Substitutions in a nanobody designed against a bacterial DUF6841 domain-containing protein

Target, DUF6841 domain-containing protein: MQFDSSISSENAQLIKKTMDLYHKGFIEKNIDEIVTRFSYPTFLIFGNTHKSLDNEGALRNFYSGLIDTLPQDYSYSKVVKSSVKLLDEQNSIVSNIFARYKKDDSEYHRSSALYLLRKDSNEWKIIGLISYELENYIEFT

Starting nanobody binder, numbered sequentially along the chain: DVQLQESGGGLVQAGGSLRLSCAASGSLASMRFTGWWRQAPGKEREFVARIDELGITDLADSVKGRFTISIDSAENTLALQMNRLKPEDTAVYYCFALDFDLYWGQGTQVTVSS

The two are predicted to dock like this:
């Protein structure tokens, strides 16, 4: 076995911590908390567009734009599905479905995102994000 | 830098229809989001509609069933079809586009008379 089960469990918890803080940052509209979950350079892919962002300033602009264009009745988001794959000791992938809700708890948006993470010291950082079609959601086994 | 220019605003009677257009200097099909906000005199800016890079749309409850948002990729224009207009739809309408930065148009006036 290439990975000790206790090391794999520890990394799963650390990856979950990174993703939980990232999502909490978005819900709270705390851009500082969002951008500190990433390592740079990091890449973003959506539709026919991809870009490598060299610093947190560029990522801050992107998330500021997302937050500034949220509907005024936006209330919260939830991770509806999450799947994690540890590729090796330093690399992992997270596949999420998240949904956004109005103040009356009705769901108005749902999408899939794939995150590439690398371990930096004792913390996992996001280095890539792919927004993709919900019907193509990837679940790891 | 993406530049956005709205057109199609004007005066219309209640119950009427109006179609807003937004032309862009960059590809709208490549945007994370494109959409419309509006601002009535003395009121805060209000979300109207948006469309994402996958074509998924989101509309404010106040306009659902009356407004439709679409992108014409061939013409590179964002459209807002506004039907069954009400006096409370009177506002300046702004298109926006988000790639890695957020861009706004200059706005176009829509006035709905009773």

All structures are computed, and the effect of each substitution is inferred from the predicted interface rather than measured.

1. Binder Phe100, in CDR3, is changed to Tyr. The predicted outcome is a large decline in binding from the starting design, which serves as the reference until bettered. Phe100 lies against target strand residues Leu44, Phe46, Thr49 and Lys51, and its backbone hydrogen bonds to that of target Phe62. The mutant cannot be placed reliably on the target. Since Tyr adds only a hydroxyl, this partly hydrophobic site may lack the room or a polar partner for it. Phe100 is retained.

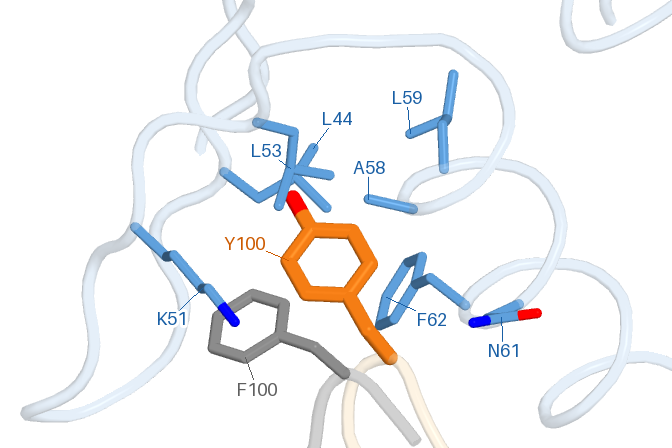
Binder Phe100 (gray) to Tyr (orange), overlaid on the reference pose, with target residues including Leu44, Lys51 and Phe62 in blue. These views use one predicted model apiece and draw its polar contacts as dashes; some don't hold up in repeat predictions, and the text doesn't count them.

2. The substitution is Arg50 to Ser in binder CDR2, and the expected effect is a looser hold on the target. Arg50 sits near the like charge of target Arg100, whereas Ser makes no persistent contact. Binder Phe33 gains packing against target Arg100 and His109, and binder Asp52 gains a hydrogen bond to His109. These changes look favorable and do not explain the decline. Arg50 stays.

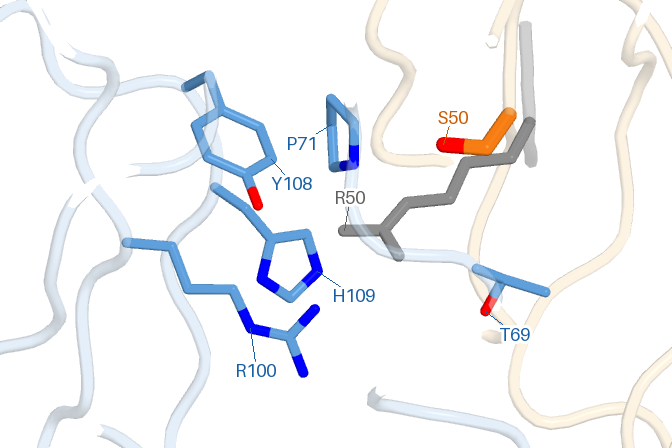
Binder Arg50 to Ser, with target residues including Arg100, Tyr108 and His109.

3. In silico, Leu98 to Gly in binder CDR3 should lower affinity sharply. Leu98 rests on Gly65 and Leu66 of a target helix, and the mutant has no dependable binding geometry. A helical glycine leaves a shallow surface that a partner's side chain can cover. Removing the leucine probably forfeits this packing and may also make CDR3 more flexible. The reference is unchanged.

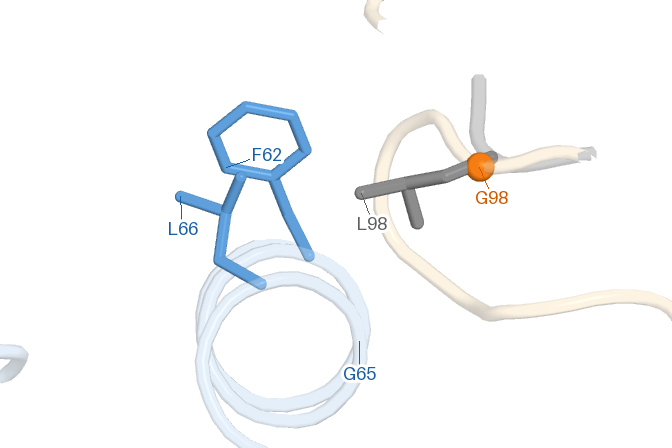
Binder Leu98 to Gly, overlaid on the reference pose, with target Phe62, Gly65 and Leu66.

4. The Leu54 to Phe mutant, altered in binder CDR2, is predicted to bind far more tightly than the reference. Leu54 contacts target Tyr132 and Glu133, and Phe keeps these contacts while extending to Ser131. The broad, flat ring plausibly covers the end of this target strand more fully than a branched aliphatic chain can. This mutant becomes the reference.

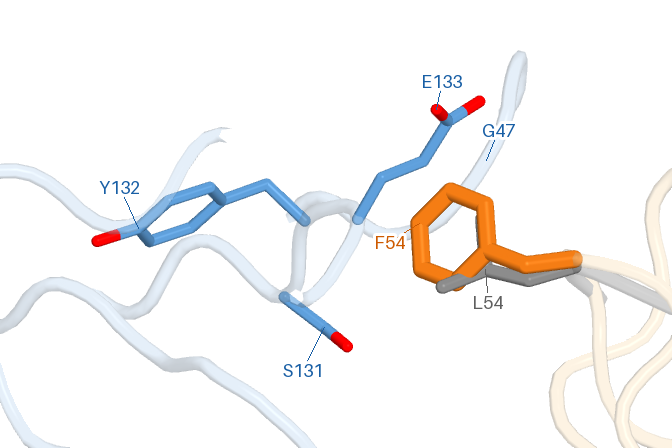
Binder Leu54 to Phe, with target Gly47, Ser131, Tyr132 and Glu133.

5. With Leu59 to Ile introduced in binder CDR2, computed affinity holds about steady. Leu59 only grazes target Lys102, and Ile has no lasting contact with the target. Exchanging one hydrophobic isomer for another at the rim of the interface appears to matter little. The substitution is not carried forward.

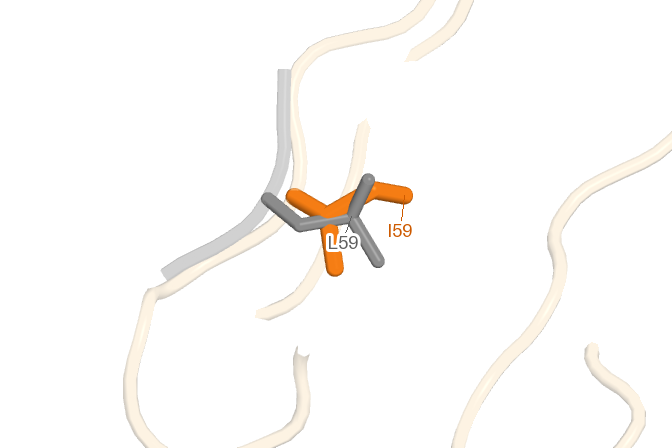
Binder Leu59 to Ile, with no target residue near enough to be drawn.

6. The expectation for Asp101 to Glu, in binder CDR3, is that binding remains essentially unchanged. In the current reference Asp101 makes only marginal contact with target Asn61, and Glu does the same. The charge is conserved, and the extra methylene reaches no new partner. Asp101 is kept.

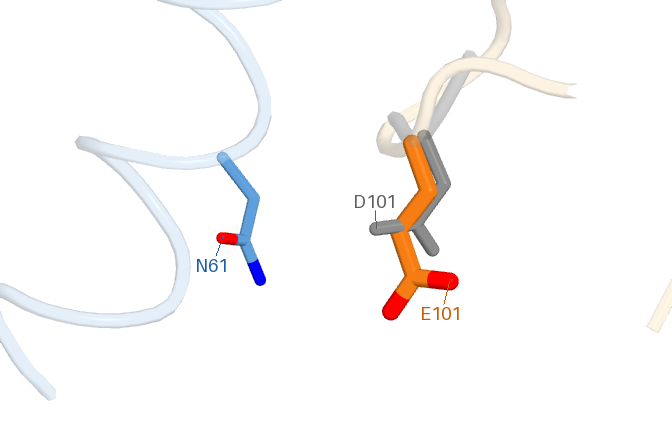
Binder Asp101 to Glu, with target Asn61.

7. Binder Asp58, in CDR2, is changed to Glu. The predicted outcome is no appreciable change in binding. Both acids lie against target Tyr108 and His109 and hydrogen bond to His109, so the site seems to accommodate either length. Elsewhere, binder Asp61 is no longer close to the like charge of target Asp104, without evident benefit. The reference stands.

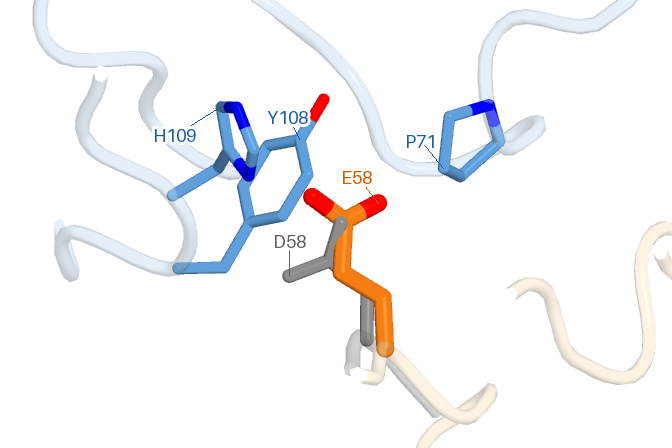
Binder Asp58 to Glu, with target Pro71, Tyr108 and His109.

8. The substitutions are Ser30 to Tyr in binder CDR1, with Phe96 to Tyr and Asp99 to Lys in CDR3. Their modelled effect is a much looser hold. In the reference, Ser30 hydrogen bonds to target Asn48, Phe96 rests on target Thr69, and Asp99 brushes target Phe46 and Phe62. No reliable complex emerges for the mutant. Added bulk, a new hydroxyl and a reversed charge could each contribute, but their effects cannot be separated. None is adopted.

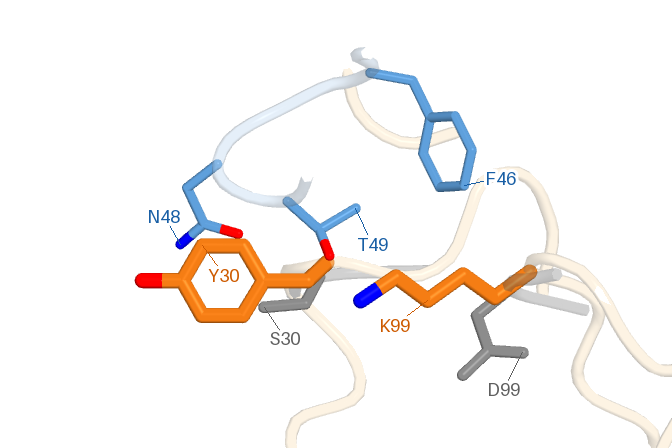
Binder Ser30 to Tyr and Asp99 to Lys, overlaid on the reference pose, with target Phe46, Asn48 and Thr49.

9. In silico, combining Phe54 to Lys in binder CDR2 with Phe96 to Ile and Asp99 to Glu in CDR3 should greatly reduce affinity. The mutant's placement is too uncertain to assign contacts. It lacks the ring that covers target Ser131, Tyr132 and Glu133 and the ring that meets Thr69, and it lengthens the acid near Phe46 and Phe62. Lost aromatic packing is a reasonable explanation, although no substitution is isolated. The reference is retained.

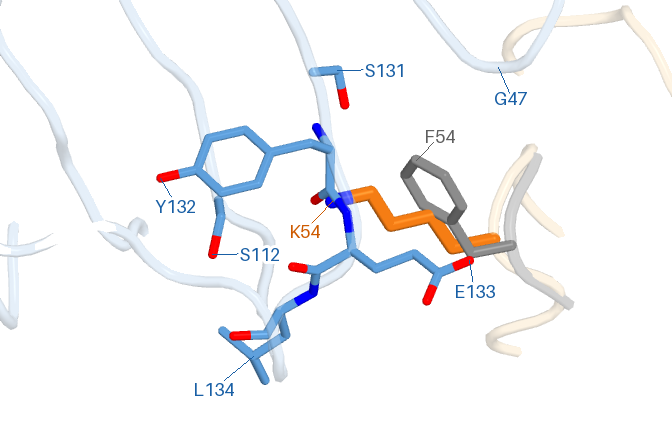
Binder Phe54 to Lys, overlaid on the reference pose, with target residues including Ser131, Tyr132 and Glu133.

10. The Asp52 to Leu mutant, altered in binder CDR2, is predicted to bind far less tightly than the reference. Asp52 has only a glancing contact with target His109, and the mutant adopts no well-defined pose. So slight a contact does not account for the loss. One possibility is that the small polar side chain supports the loop presenting binder Glu53 and Phe54, as aspartates often do in turns. Asp52 stays.

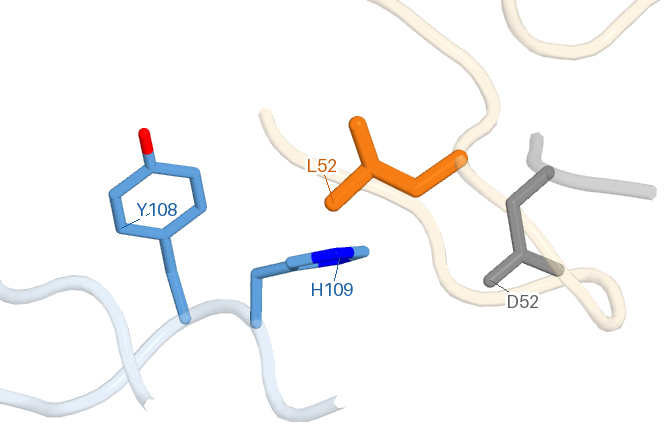
Binder Asp52 to Leu, with target Tyr108 and His109.

11. With Asp99 to Thr introduced in binder CDR3, computed affinity stays about level. Both residues only skim target Phe46 and Phe62. The negative charge therefore seems dispensable here, although tolerance of a small neutral residue says little about the longer Lys and Glu of mutants 8 and 9. The substitution is not kept.

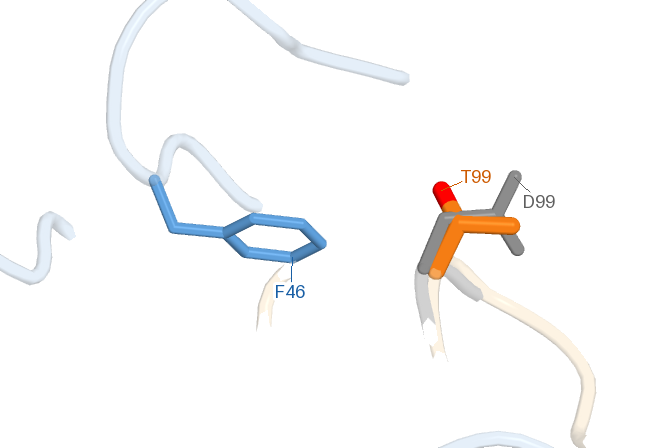
Binder Asp99 to Thr, with target Phe46.

12. The expectation for Phe96 to Asn, Asp99 to Val and Phe100 to Gln, together in binder CDR3, is much weaker binding. In the reference, Phe96 contacts target Thr69, Asp99 lightly meets target Phe46 and Phe62, and Phe100 lies against target Leu44, Phe46, Thr49, His50 and Lys51. The mutant yields no trustworthy arrangement. Polar amides are probably poor replacements for the rings, but a contribution from Val99 cannot be excluded. All three are set aside.

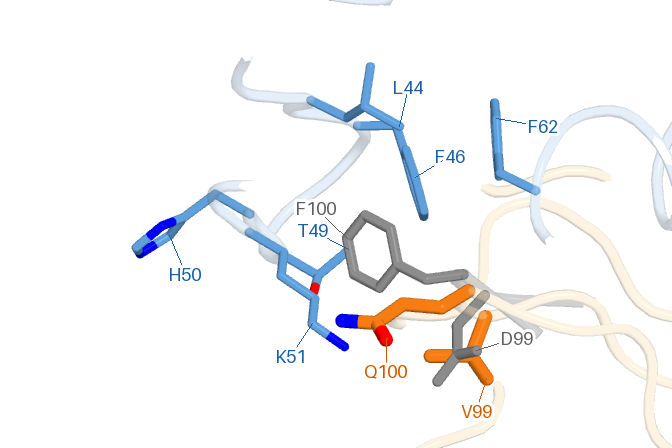
Binder Phe100 to Gln and Asp99 to Val, overlaid on the reference pose, with target residues including Leu44, Phe46, Lys51 and Phe62.

13. Binder Ser30, in CDR1, is changed to Arg. The predicted outcome is essentially no change in binding. Ser30 hydrogen bonds to target Asn48, whereas Arg bonds to the Asn48 backbone and lies along Asn48 and Thr49. The added contact may be offset by the cost of ordering and desolvating a long, charged side chain. Ser30 remains.

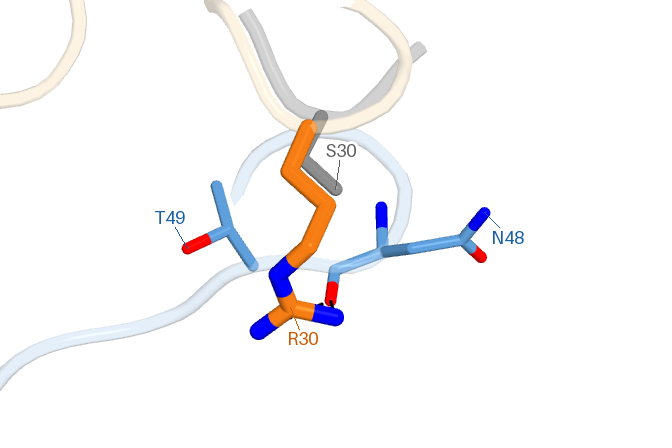
Binder Ser30 to Arg, with target Asn48 and Thr49.

14. The substitutions are Phe33 to Tyr, Phe54 to Met and Phe100 to Tyr, in binder CDR1, CDR2 and CDR3 respectively. Their expected effect is a far looser hold. In the reference, Phe33 contacts target Leu66, Phe54 covers target Ser131 through Glu133, and Phe100 occupies the site around target Leu44 and Phe46. The mutant cannot be positioned with confidence. Tyr100 alone has a similar effect in mutant 1 and may suffice here, which leaves Tyr33 and Met54 unresolved. The reference is unchanged.

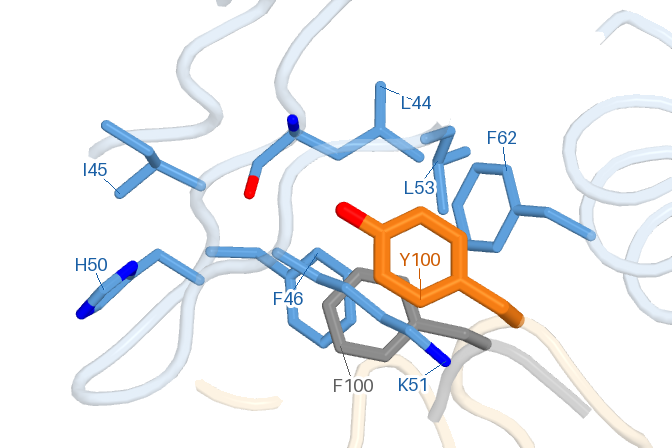
Binder Phe100 to Tyr, overlaid on the reference pose, with target residues including Leu44, Phe46, His50 and Lys51.

15. In silico, Phe33 to Leu in binder CDR1 should raise affinity. Phe33 packs against target Leu66, while the smaller Leu touches Leu66 and Thr69 only lightly. Binder Asp61 also loses its proximity to target Asp104, but the same change brings no gain in mutant 7. The contacts thus offer no clear explanation, though reduced bulk might let neighboring residues settle more closely. This mutant, carrying Leu33 and Phe54, becomes the reference.

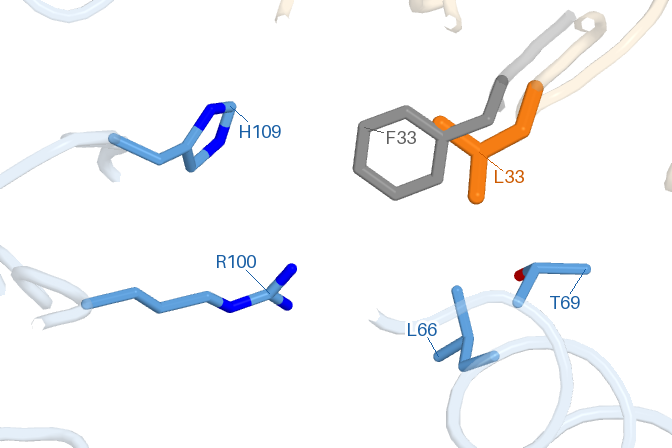
Binder Phe33 to Leu, with target Leu66, Thr69, Arg100 and His109.

16. The mutant combining Arg32 to Lys and Thr34 to Val in binder CDR1 with Asp58 to Tyr in CDR2 is predicted to bind more tightly than the reference. Lys32 preserves the packing of Arg against target Phe46 and Phe62, adds Leu66 and hydrogen bonds to Ser131. Neither Thr34 nor Val34 has a persistent target contact. Tyr58 keeps the contact with target Tyr108 and gains Pro71, giving up the packing and hydrogen bond that Asp makes with His109. Binder Arg50 now bonds to that histidine and is no longer close to target Arg100. Broader packing and rearranged polar contacts may both help, but no single substitution can be credited. All three enter the reference.

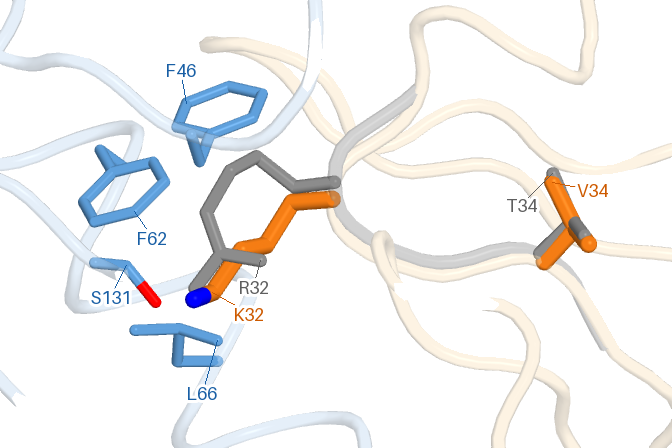
Binder Arg32 to Lys and Thr34 to Val, with target Phe46, Phe62, Leu66 and Ser131.

17. With Leu102 to Arg introduced in binder CDR3, computed affinity falls steeply. Leu102 rests on target Gly65 and Thr69, whereas Arg finds no stable contact and the binder shifts position. Binder Trp37 loses its packing against target Leu70, and the backbone hydrogen bond between binder Phe100 and target Phe62 disappears. A long, charged side chain seems ill suited to this close approach to the helix. Leu102 is retained.

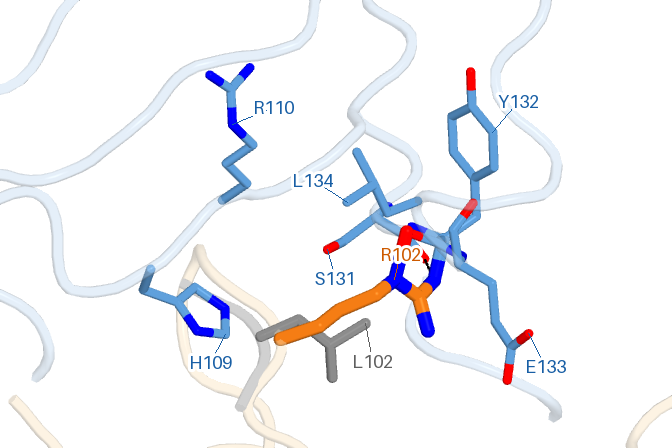
Binder Leu102 to Arg, with the reference binder overlaid on the mutant pose and target residues including His109, Arg110 and Tyr132.

The best design overall is mutant 16, which carries Arg32 to Lys, Phe33 to Leu, Thr34 to Val, Leu54 to Phe and Asp58 to Tyr. Its interface is modelled with confidence, and it is predicted to bind far more tightly than the starting design.

Final binder sequence: DVQLQESGGGLVQAGGSLRLSCAASGSLASMKLVGWWRQAPGKEREFVARIDEFGITYLADSVKGRFTISIDSAENTLALQMNRLKPEDTAVYYCFALDFDLYWGQGTQVTVSS

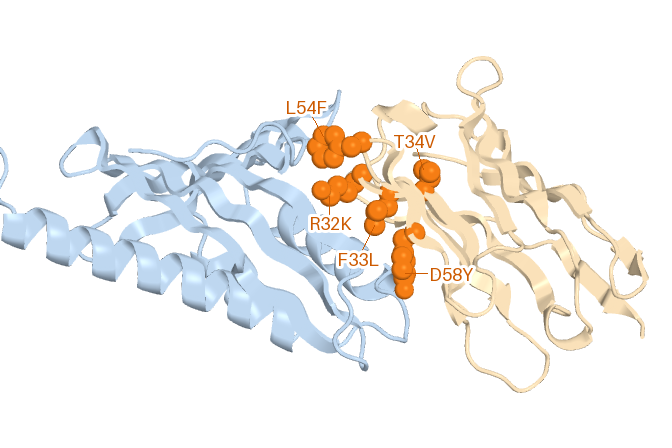
The whole final complex, with the target in pale blue, the binder in pale orange and side chains that differ from the start as orange spheres.

Against this target, the predictions favor a binder that covers the helix and adjoining strands with nonpolar side chains. Binder Phe100 occupies the strand site around target Leu44 and Phe46, while Leu98 and Leu102 cover the helix at Gly65, Leu66 and Thr69. Single substitutions support the importance of all three. Binder Phe96 and framework Trp37 also meet target Thr69, and framework Phe47 meets Pro71, although their separate contributions are untested. At binder position 54, an aromatic ring over target Ser131 through Glu133 gives the largest predicted gain, whereas position 33 does better with Leu than with Phe.

The predictions also favor binder Lys32, Val34 and Tyr58 as a set, with Lys32 reaching from target Phe46 and Phe62 to Ser131, and Tyr58 lying against Pro71 and Tyr108. Hydrogen bonds from binder Glu53 to target Ser131 and from Arg50 to His109 accompany this packing, as does a salt bridge from binder Asp61 to target Lys102. Binder positions 30, 59, 99 and 101 tolerate the single substitutions tried but gain nothing from them. The predictions disfavor a ring hydroxyl at position 100, loss of the side chain at 98 and a long positive residue at 102. They also disfavor Ser in place of Arg50 and Leu in place of Asp52, where sparse or apparently unfavorable contacts are a poor guide to whether a residue can be replaced.